A tryptophan sits on a strand within the surface considered here, a patch where oily side chains, acids and bases lie close together. The target is an M67 family peptidase from *Deinococcus*, and the chain shown may be one domain of it.

Target sequence: MRDNLWTHALRESPHECVGALGGTWQGQEGHVVTFYPFQNVSPTPETQYLAHPGHFLRALKAMRAEGLELAALYHSHPHGPGQPSLTDTRLAEYPVPYIIADLKSRLLHAYLLPTGERVRLIEAE

That tryptophan is Trp25. Near it in the site are two more strand residues, Glu69 and Leu70. Helices contribute Pro53, Phe56, Leu57, Leu60 and Arg64, and the loops add others, among them His52, Glu93 and Tyr94. A binder here meets greasy ground and charged ground side by side.

The binder is a nanobody, a single antibody domain that mostly uses three loops, CDR1, CDR2 and CDR3, to touch its target. Residues in both chains are numbered sequentially along the sequence shown.

Starting nanobody: QVKLEESGGGLVQAGRSLRLSCAASEHTYGVNFMGWFRQAPGKERESVAVIYPRTDYTSYADSVKGRFTISRDNAKKTLYLQMNSLKPEDTAVYYCAAFIIGRAPSESWGQGTQVTVSS

Backbone model:
């Protein structure tokens, strides 16, 4: 799962990383299958993220070809905290869970934004 | 569901300019990306320019950087592609597309407009 996500987050530090997880849904439970790292094209990448749109569109095409759905978006907080910032909440534009990789605590947290509800994502094989 | 209709294609001499328009049938509230794509005969469809409607961030294929500009007019529900310094290799059918992201992603495509650049 998550070794690739952590590798991406650590490589991009002190910039925020960003990417997508592909998988399947069983009701409200997302089952993660694959991982798609993106370039962060934010003009302020140390505290914000913006996915490279070409990378994102290629990932969506790849998911469709493999029979997968968008299960989550992820980004990192190089200096914490593991909770979404006000900026993360205001800029959330996709109706999927957001995973925050907190490099300070080394924990992953998943939220629905803007509400802040915690969600559970399960790694499939 | 958003219907997209392209216009502005045609035959044009190399070095000249052309502006494509893409009219949307309704508001694009749920649209996460919009863009222009092209397909030359015998080739796969390729991305030309993409815009994030919410932030107006844009991204371009290397082959068109500095020559093409994507833009939007929210009031007119229209996406534009300004194509300057056209080259024969820009000859293709140009498509407008809109993408909705979610657990089941969806996309809407126009019918395409032909651009032919003569040398």
């Amino acid at each position: 799962m998550r070794d690739n996500l952590w590798t991406h987050a650590l490589r991009e530090s002190p910039h925020e990383c960003v990417g997508a997880l592909g998988g399947t849904w069983q009701g409200q439970e997302g089952h993660v299958v694959t991982f798609y790292p993106f370039q962060n094209v934010s003009p302020t990448p140390e505290t914000q993220y913006l996915a490279h749109p070409g990378h994102f569109l290629r990932a969506l095409k790849a998911m469709r070809a493999e029979g997968l759905e968008l299960a989550a978006l992820y980004h990192s907080h190089p200096h914490g905290p593991g909770q979404p910032s006000l900026t993360d909440t205001r800029l959330a534009e996709y109706p999927v869970p957001y995973i925050i990789a907190d490099l300070k605590s080394r924990l992953l947290h998943a939220y629905l934004l803007p509400t802040g509800e915690r969600v559970r994502l399960i790694e499939a094989e | 569901q958003v219907k997209l209709e392209e216009s502005g294609g045609g035959l044009v001499q190399a070095g000249r300019s052309l502006r494509l328009s893409c009219a949307a049938s309704e508001h694009t509230y749920g649209v996460n990306f919009m863009g222009w794509f092209r397909q030359a005969p015998g080739k796969e469809r390729e991305s030309v320019a993409v815009i994030y409607p919410r932030t107006d961030y844009t991204s371009y294929a290397d082959s068109v950087k500095g020559r093409f500009t994507i833009s939007r007019d929210n009031a007119k529900k229209t996406l534009y592609l300004q194509m300057n310094s056209l080259k024969p290799e820009d000859t293709a059918v140009y498509y407008c597309a809109a993408f909705i992201i979610g657990r089941a992603p969806s996309e809407s495509w126009g019918q395409g407009t032909q651009v032919t650049v003569s040398s």

Everything below, structures and outcomes alike, is computed by a structural model: plausible, but not tested in the laboratory. Each step changes the best design so far, called the parent. For the starting nanobody the model settles on no reliable placement against the target, so its contacts cannot be read.

## Step 1: S59P/I101L

Binding of the nanobody after S59P/I101L is predicted to be worse than that of the parent, so the starting design remains the parent. Position 59 is in CDR2 and position 101 in CDR3. The first mutation replaces a small polar serine with a rigid proline, and the second swaps one oily side chain for another of similar size.

Neither the old nor the new design has a dependable pose, so no contacts explain the drop. Because the two mutations arrive together, neither can be blamed on its own.

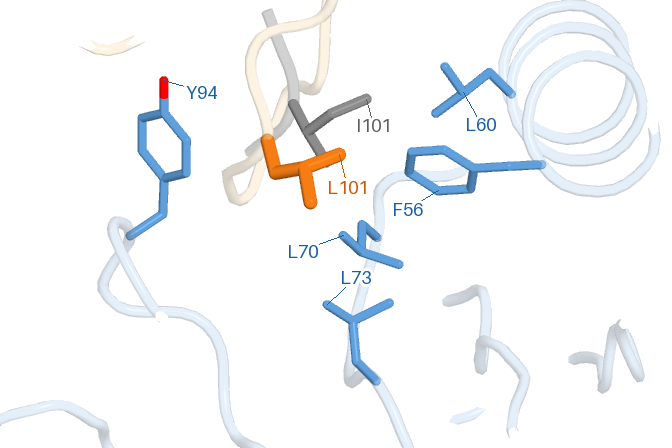
Close-up of I101L, with the old side chain in gray, the new one in orange and the target's residues, including Phe56, Leu60 and Tyr94, in blue. Each close-up shows one of several predicted models, with close polar atoms joined by dashes; only those that persist from model to model count as bonds in the text.

## Step 2: F33V/Y57L/F99D/R103I

Following F33V/Y57L/F99D/R103I, the target is expected to be bound less well than by the parent, which again stays in place. The mutations touch all three loops: position 33 in CDR1, position 57 in CDR2, and positions 99 and 103 in CDR3.

Three aromatic side chains disappear at once, one of them replaced by an acid, and a positively charged arginine becomes a neutral, oily isoleucine. That is a large change in character, but there is still no trustworthy pose before or after. The contacts cannot say which of the four matters.

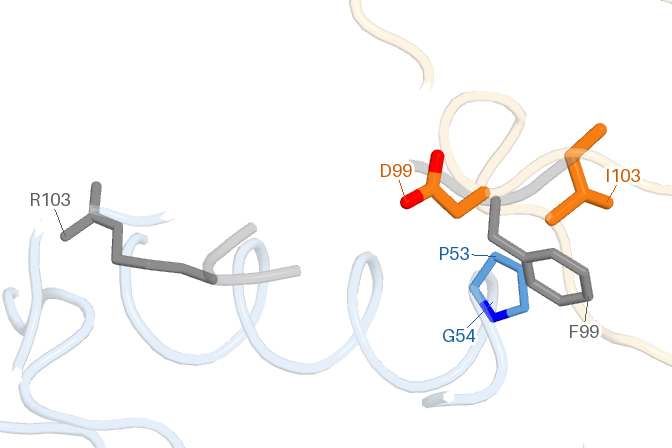
Close-up of R103I and F99D, with the old binder laid onto the new pose and the target's Pro53 and Gly54 drawn.

## Step 3: F33I

Due to F33I, the predicted interaction is strongly reinforced, and the mutated design becomes the parent. This is a single mutation in CDR1, so the gain belongs to it.

The model now finds a pose it can commit to. In it, the binder's Ile33 rests against the target's Pro53 and Leu57, two nonpolar helix residues. Isoleucine is oily like phenylalanine but smaller, and a plausible reading is that it suits this spot because it is less bulky. The old pose is too uncertain for a direct comparison of contacts.

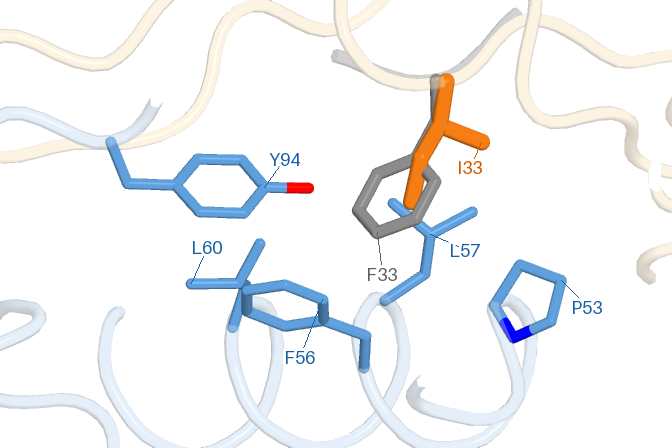
Close-up of F33I beside the target's Pro53, Phe56, Leu57, Leu60 and Tyr94.

## Step 4: T55N/A104R

Binding of the nanobody after T55N/A104R is predicted to be better than that of the parent, and both mutations are carried forward. Position 55 is in CDR2 and position 104 in CDR3.

Residue 55 only grazes the target's Leu50, as threonine and as asparagine alike. Position 104 changes more. Alanine has no lasting contact there, whereas Arg104 lies along the target's Glu69 and forms a salt bridge with it. Nearby, the binder's Arg103 gains a hydrogen bond to Gln28 and a backbone-to-backbone one with Leu70, while Pro105 comes to rest on Leu60.

The pairing of opposite charges probably helps, though the two mutations were not tried separately.

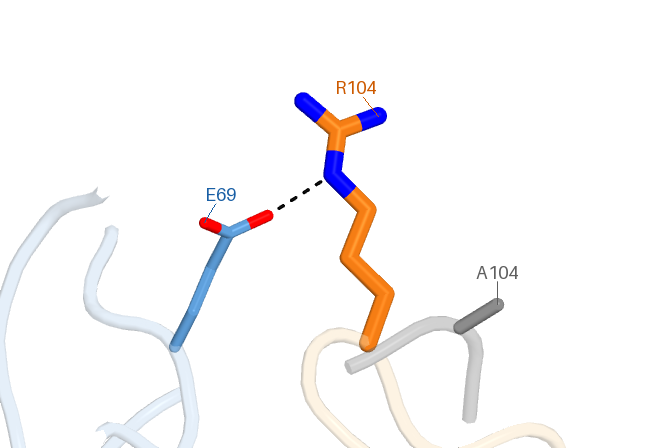
Close-up of A104R, with the target's Glu69 drawn.

## Step 5: I33M/Y52I/I101F/R104M

Following I33M/Y52I/I101F/R104M, the target is expected to be bound far worse than by the parent, which is kept. The mutations fall at one position in CDR1, one in CDR2 and two in CDR3.

All four parent residues are in contact with the target. Ile33 sits against Pro53, Phe56 and Leu57. Tyr52 covers Leu50, Ala51 and Pro53, and its side chain hydrogen-bonds to the backbone of Ala51. Ile101 meets Phe56, Leu60 and Tyr94, and Arg104 holds Glu69. After the change, the model no longer offers a reliable pose.

Methionine cannot form the salt bridge to Glu69, nor isoleucine the hydrogen bond made by the tyrosine side chain. Those losses probably contribute, but their shares cannot be separated.

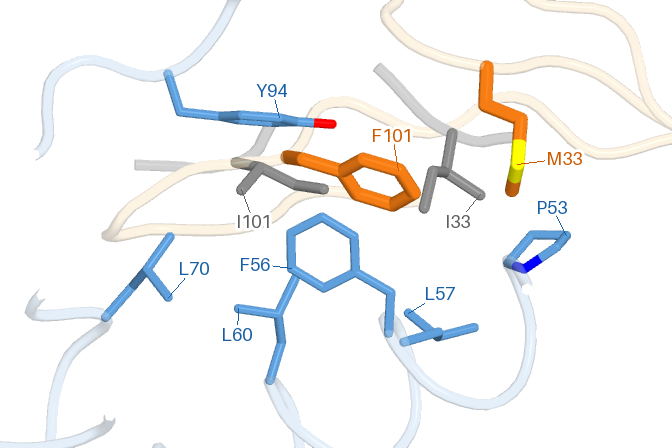
Close-up of I101F and I33M, with target residues including Pro53, Phe56, Leu57, Leu60 and Tyr94 drawn.

## Step 6: T58A

Due to T58A, the predicted interaction is essentially undisturbed, and the parent does not change. Position 58 is in CDR2, where neither threonine nor alanine keeps a lasting contact with the target.

The only shift is next door: the binder's Ser59 gives up its hydrogen bond to the target's His52 and leans against that residue instead. A side chain that does not touch the target can plausibly be trimmed at little cost.

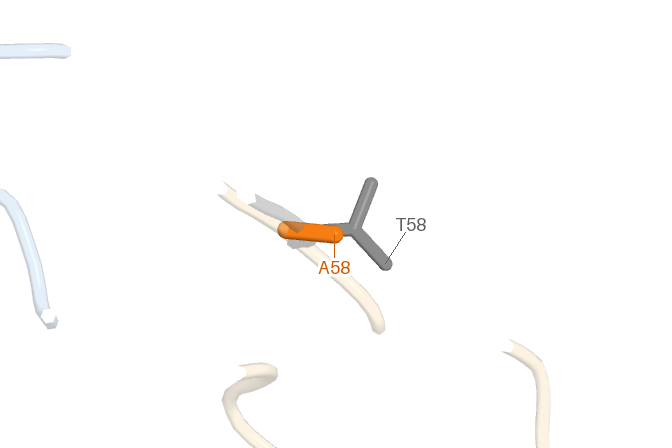
Close-up of T58A, with no target residue close enough to be drawn.

## Step 7: V50I/R54K/F99W/P105I

Binding of the nanobody after V50I/R54K/F99W/P105I is predicted to be on par with that of the parent, which is retained. Positions 50 and 54 are in CDR2, 99 and 105 in CDR3.

Each replacement keeps much of the old character. Residue 50 stays against the target's Pro53. Lys54 keeps the salt bridge to Glu93, but loses the arginine's hydrogen bonds to the backbone of Arg90 and Leu91 and its packing on Leu91. Trp99 still covers Leu57 and also reaches Lys61, while Ile105 stays on Leu60 and adds Arg64.

Small gains and losses may cancel here, since the oily and positively charged characters are all preserved.

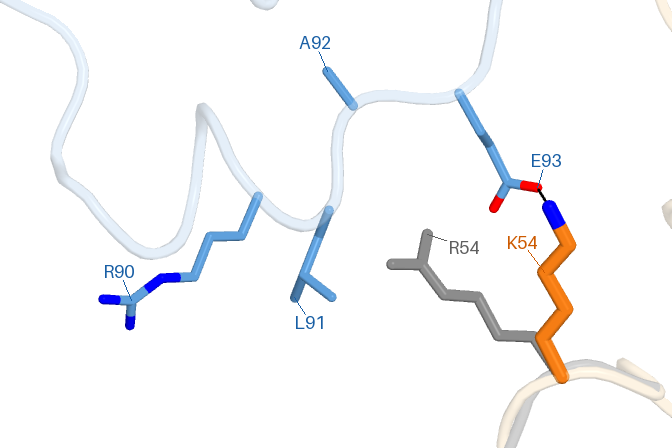
Close-up of R54K, with the target's Arg90, Leu91, Ala92 and Glu93 drawn.

## Step 8: S59L

Following S59L, the target is expected to be bound less well than by the parent, so Ser59 stays. In the parent, this CDR2 serine hydrogen-bonds to the target's His52 and touches Pro53. Leucine lies against both residues but cannot form a side-chain hydrogen bond. Elsewhere, the binder's Arg103 loses its hydrogen bond to Gln28.

The lost bond to His52 is unlikely to be the whole story, because T58A also removed it without a clear penalty. The larger size of leucine is a likelier cause.

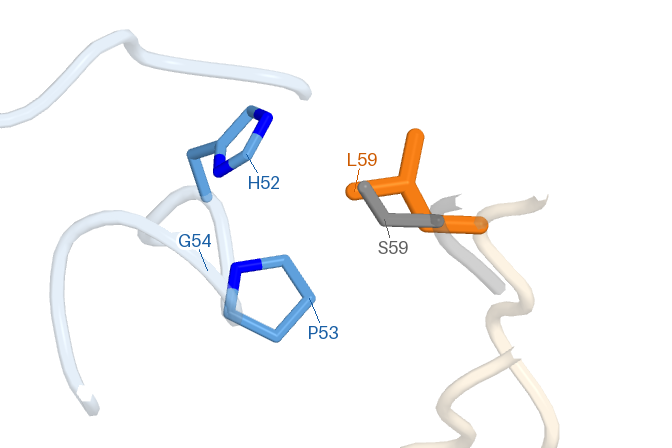
Close-up of S59L, with the target's His52, Pro53 and Gly54 drawn.

## Step 9: D56G

Due to D56G, the predicted interaction is neither clearly helped nor harmed, and the parent carries on as before. Residue 56 is in CDR2. The aspartate has no lasting contact with the target, and neither does the glycine that replaces it.

Removing a negative charge that meets no partner would be expected to matter little, and the prediction agrees.

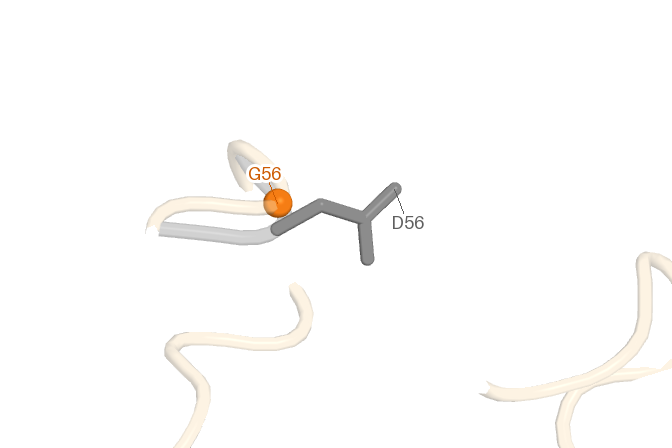
Close-up of D56G, with no target residue near enough to be drawn.

## Step 10: I33F/N55S

Binding of the nanobody after I33F/N55S is predicted to be far worse than that of the parent, and neither mutation is kept. One is in CDR1, the other in CDR2.

Ile33 touches the target's Pro53, Phe56 and Leu57, whereas Phe33 keeps only Leu57. Residue 55 brushes Leu50 in both designs. The binder's Phe37 now reaches Leu57 and Arg54 lies on Glu93, but Ser59 loses its hydrogen bond to His52 and Arg103 its bond to Gln28.

The bulkier ring at position 33 may fit less well, though the pair does not isolate its effect.

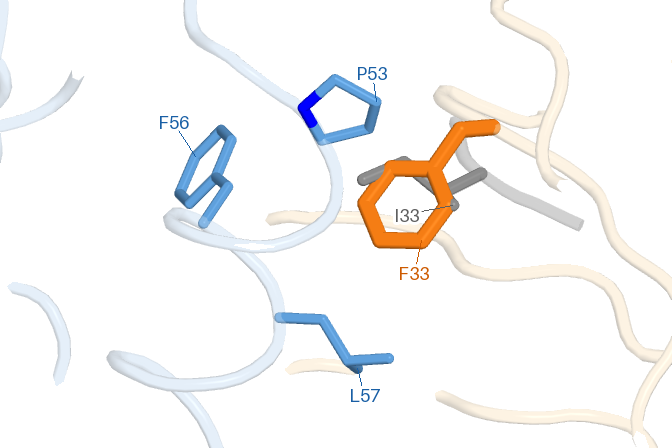
Close-up of I33F, with the target's Pro53, Phe56 and Leu57 drawn.

## Step 11: P53T/D56G/T58P/F99D

Following P53T/D56G/T58P/F99D, the target is expected to be bound less well than by the parent, which remains. The first three mutations are in CDR2 and the last is in CDR3.

Residues 53 and 56 have no lasting contact before or after, and Pro58 merely skims the target's Pro53. At position 99, phenylalanine sits on Leu57. Aspartate still touches that leucine and gains a hydrogen bond to Tyr94. Around it, the binder's Asn32 trades a hydrogen bond with Glu93 for one with Tyr94, Arg54 loses its bond to the backbone of Leu91, and Ser59 loses His52.

A charged acid is a poor match for an oily leucine, which may be part of the cause, but the four mutations remain entangled.

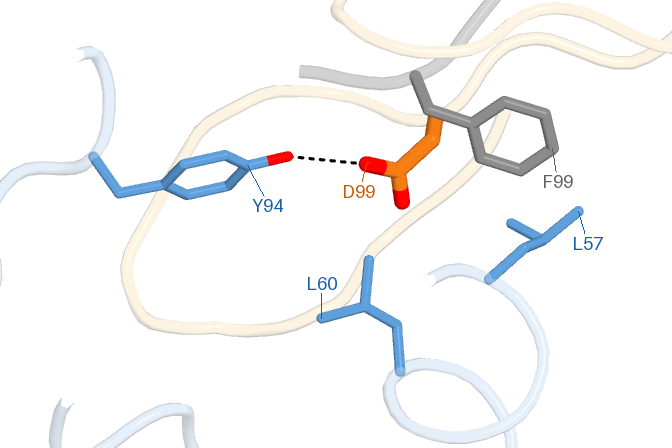
Close-up of F99D, with the target's Leu57, Leu60 and Tyr94 drawn.

## Step 12: S59Y

Due to S59Y, the predicted interaction is severely undermined, and the parent keeps its serine. In CDR2, Ser59 hydrogen-bonds to the target's His52 and touches Pro53. Tyr59 spreads over Val41, His52 and Pro53, yet the hydrogen bond is gone.

More contact does not bring a better prediction here. Tyrosine is much larger than serine, so crowding is a reasonable suspicion, although the contacts alone do not prove it.

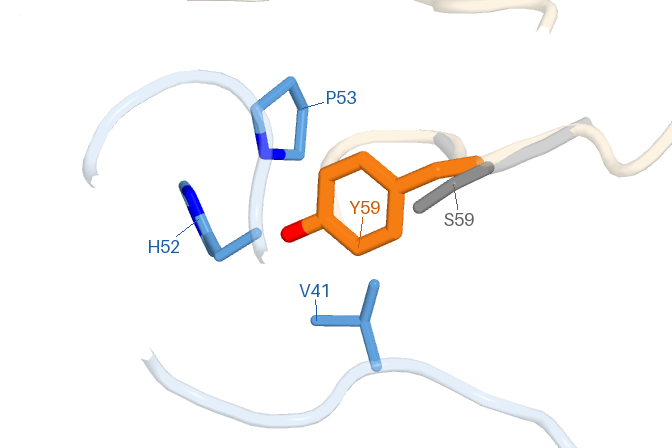
Close-up of S59Y, with the old binder laid onto the new pose and the target's Val41, His52 and Pro53 drawn.

## Step 13: V50L/D56G/G102T/S106T

Binding of the nanobody after V50L/D56G/G102T/S106T is predicted to be better than that of the parent, and all four mutations pass into the new parent. Positions 50 and 56 are in CDR2, 102 and 106 in CDR3.

Val50 rests on the target's Pro53, and the longer Leu50 reaches Leu57 as well. Gly102 makes only faint contact with Leu70, Pro95 and Val96, while Thr102 settles on Pro95. Residues 56 and 106 have no lasting contact in either design. The binder's Arg54 also comes to lie on Glu93, while Ser59 loses its contacts with His52 and Pro53.

The added side-chain surface at 50 and 102 may account for the gain, but no single mutation can be credited.

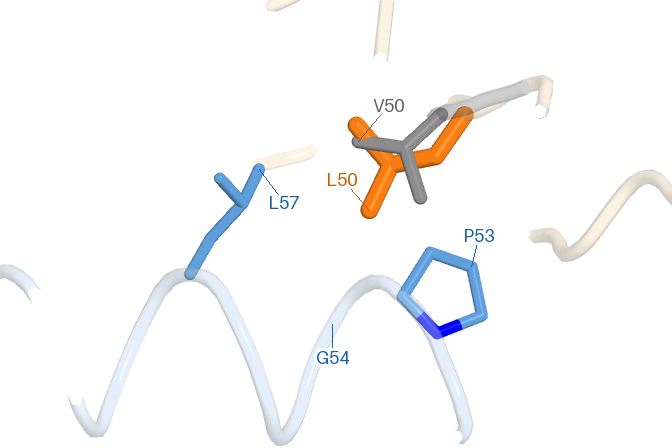
Close-up of V50L, with the target's Pro53, Gly54 and Leu57 drawn.

## Step 14: I33F

Following I33F, the target is expected to be bound less well than by the parent, so Ile33 is kept. This time the CDR1 mutation stands alone, and the drop can be assigned to it.

Ile33 lies against the target's Pro53 and Leu57. Phe33 keeps Pro53 and picks up Phe56, but loses Leu57. Both side chains are oily, so the difference more likely comes from the size of the aromatic ring than from polarity.

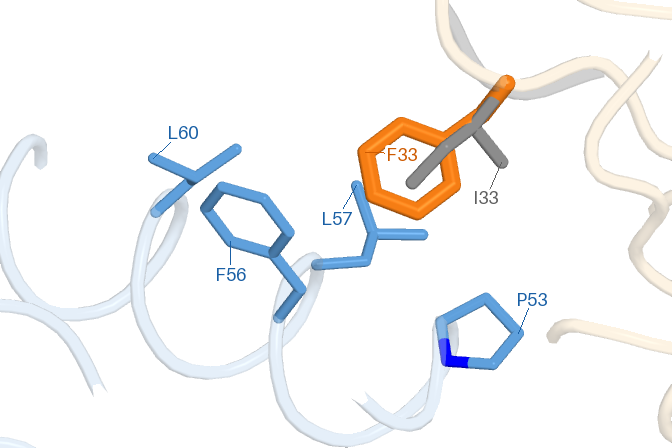
Close-up of I33F, with the target's Pro53, Phe56, Leu57 and Leu60 drawn.

## Step 15: G30S/F99Y

Due to G30S/F99Y, the predicted interaction is practically undisturbed, and the parent stands. Residue 30, in CDR1, has no lasting contact as glycine or as serine. In CDR3, Tyr99 covers the target's Leu57 just as Phe99 does, and the binder's Ile33 additionally touches Phe56.

Tyrosine keeps the aromatic ring and adds a hydroxyl group, which this spot appears to tolerate.

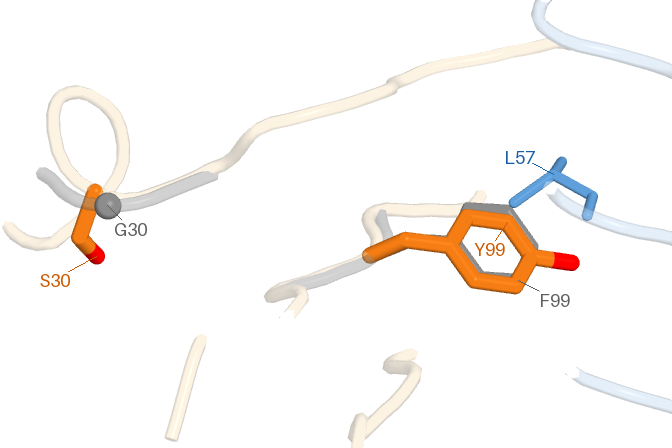
Close-up of F99Y and G30S, with the target's Leu57 drawn.

## Step 16: R103Q

Binding of the nanobody after R103Q is predicted to be on par with that of the parent, which is not replaced. In CDR3, Arg103 lies on the target's Trp25, and its side chain hydrogen-bonds to Gln28 and to the backbone of Gly27. Its own backbone also pairs with that of Leu70.

Gln103 loses both side-chain bonds but keeps Trp25 and the backbone pairing, and adds contact with Val96. What is retained may be enough to offset what is lost.

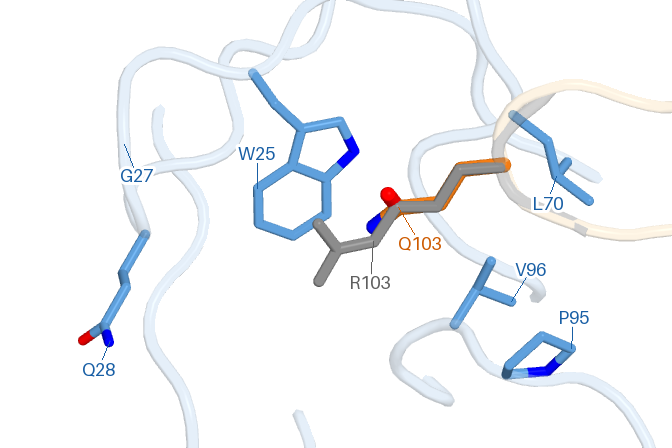
Close-up of R103Q, with target residues including Trp25, Gly27, Gln28 and Leu70 drawn.

## The best design

The best design overall is the one from step 13, which carries F33I, T55N/A104R and V50L/D56G/G102T/S106T. It is predicted to bind far better than the starting nanobody, with a confident interface.

Best nanobody: QVKLEESGGGLVQAGRSLRLSCAASEHTYGVNIMGWFRQAPGKERESVALIYPRNGYTSYADSVKGRFTISRDNAKKTLYLQMNSLKPEDTAVYYCAAFIITRRPTESWGQGTQVTVSS

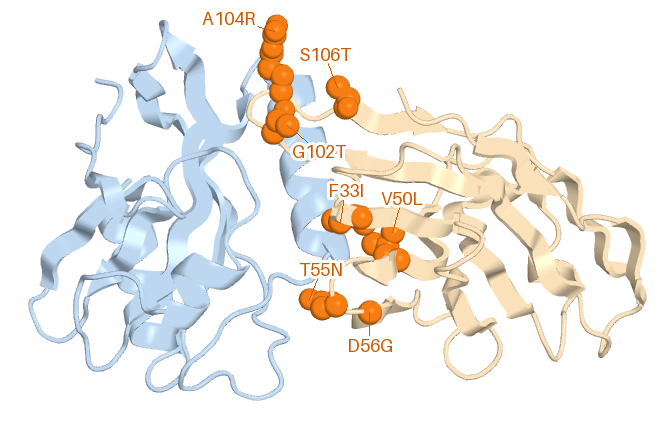
The whole complex of the best design, with the target in pale blue, the binder in pale orange and the side chains that differ from the start as orange spheres.

## What this target wants from a binder

The predictions favor a compact, oily center flanked by well-placed charges. The target's Pro53 and Leu57 anchor that center. At position 33 they favor isoleucine over phenylalanine, a preference seen in both directions with single mutations. Valine and methionine appeared only in unsuccessful combinations, so they remain unresolved. Position 50 accepts valine or isoleucine, and leucine came with a gain shared among four mutations. Position 99 suits an aromatic side chain over Leu57. Aspartate there came only in sets predicted to be worse.

Ile101, against Phe56, Leu60 and Tyr94, and Tyr52, against Leu50, Ala51 and Pro53, look worth keeping, though their replacements were never tested alone.

For charge, the predictions favor a positive side chain at 54 facing Glu93, where lysine seems an acceptable substitute for arginine, and arginine at 104 facing Glu69. The binder's Glu107 forms a salt bridge with Arg64 but was never varied. Position 103 tolerates glutamine, so its arginine seems less essential than its many contacts suggest.

The clearest thing to avoid is bulk at position 59: leucine and tyrosine each lower the prediction on their own. Positions 56 and 58, which have no lasting contact in the parent, offer little to gain from D56G or T58A. Across the whole site, the number of contacts is a weaker guide than whether each side chain's size and charge suit its neighbors.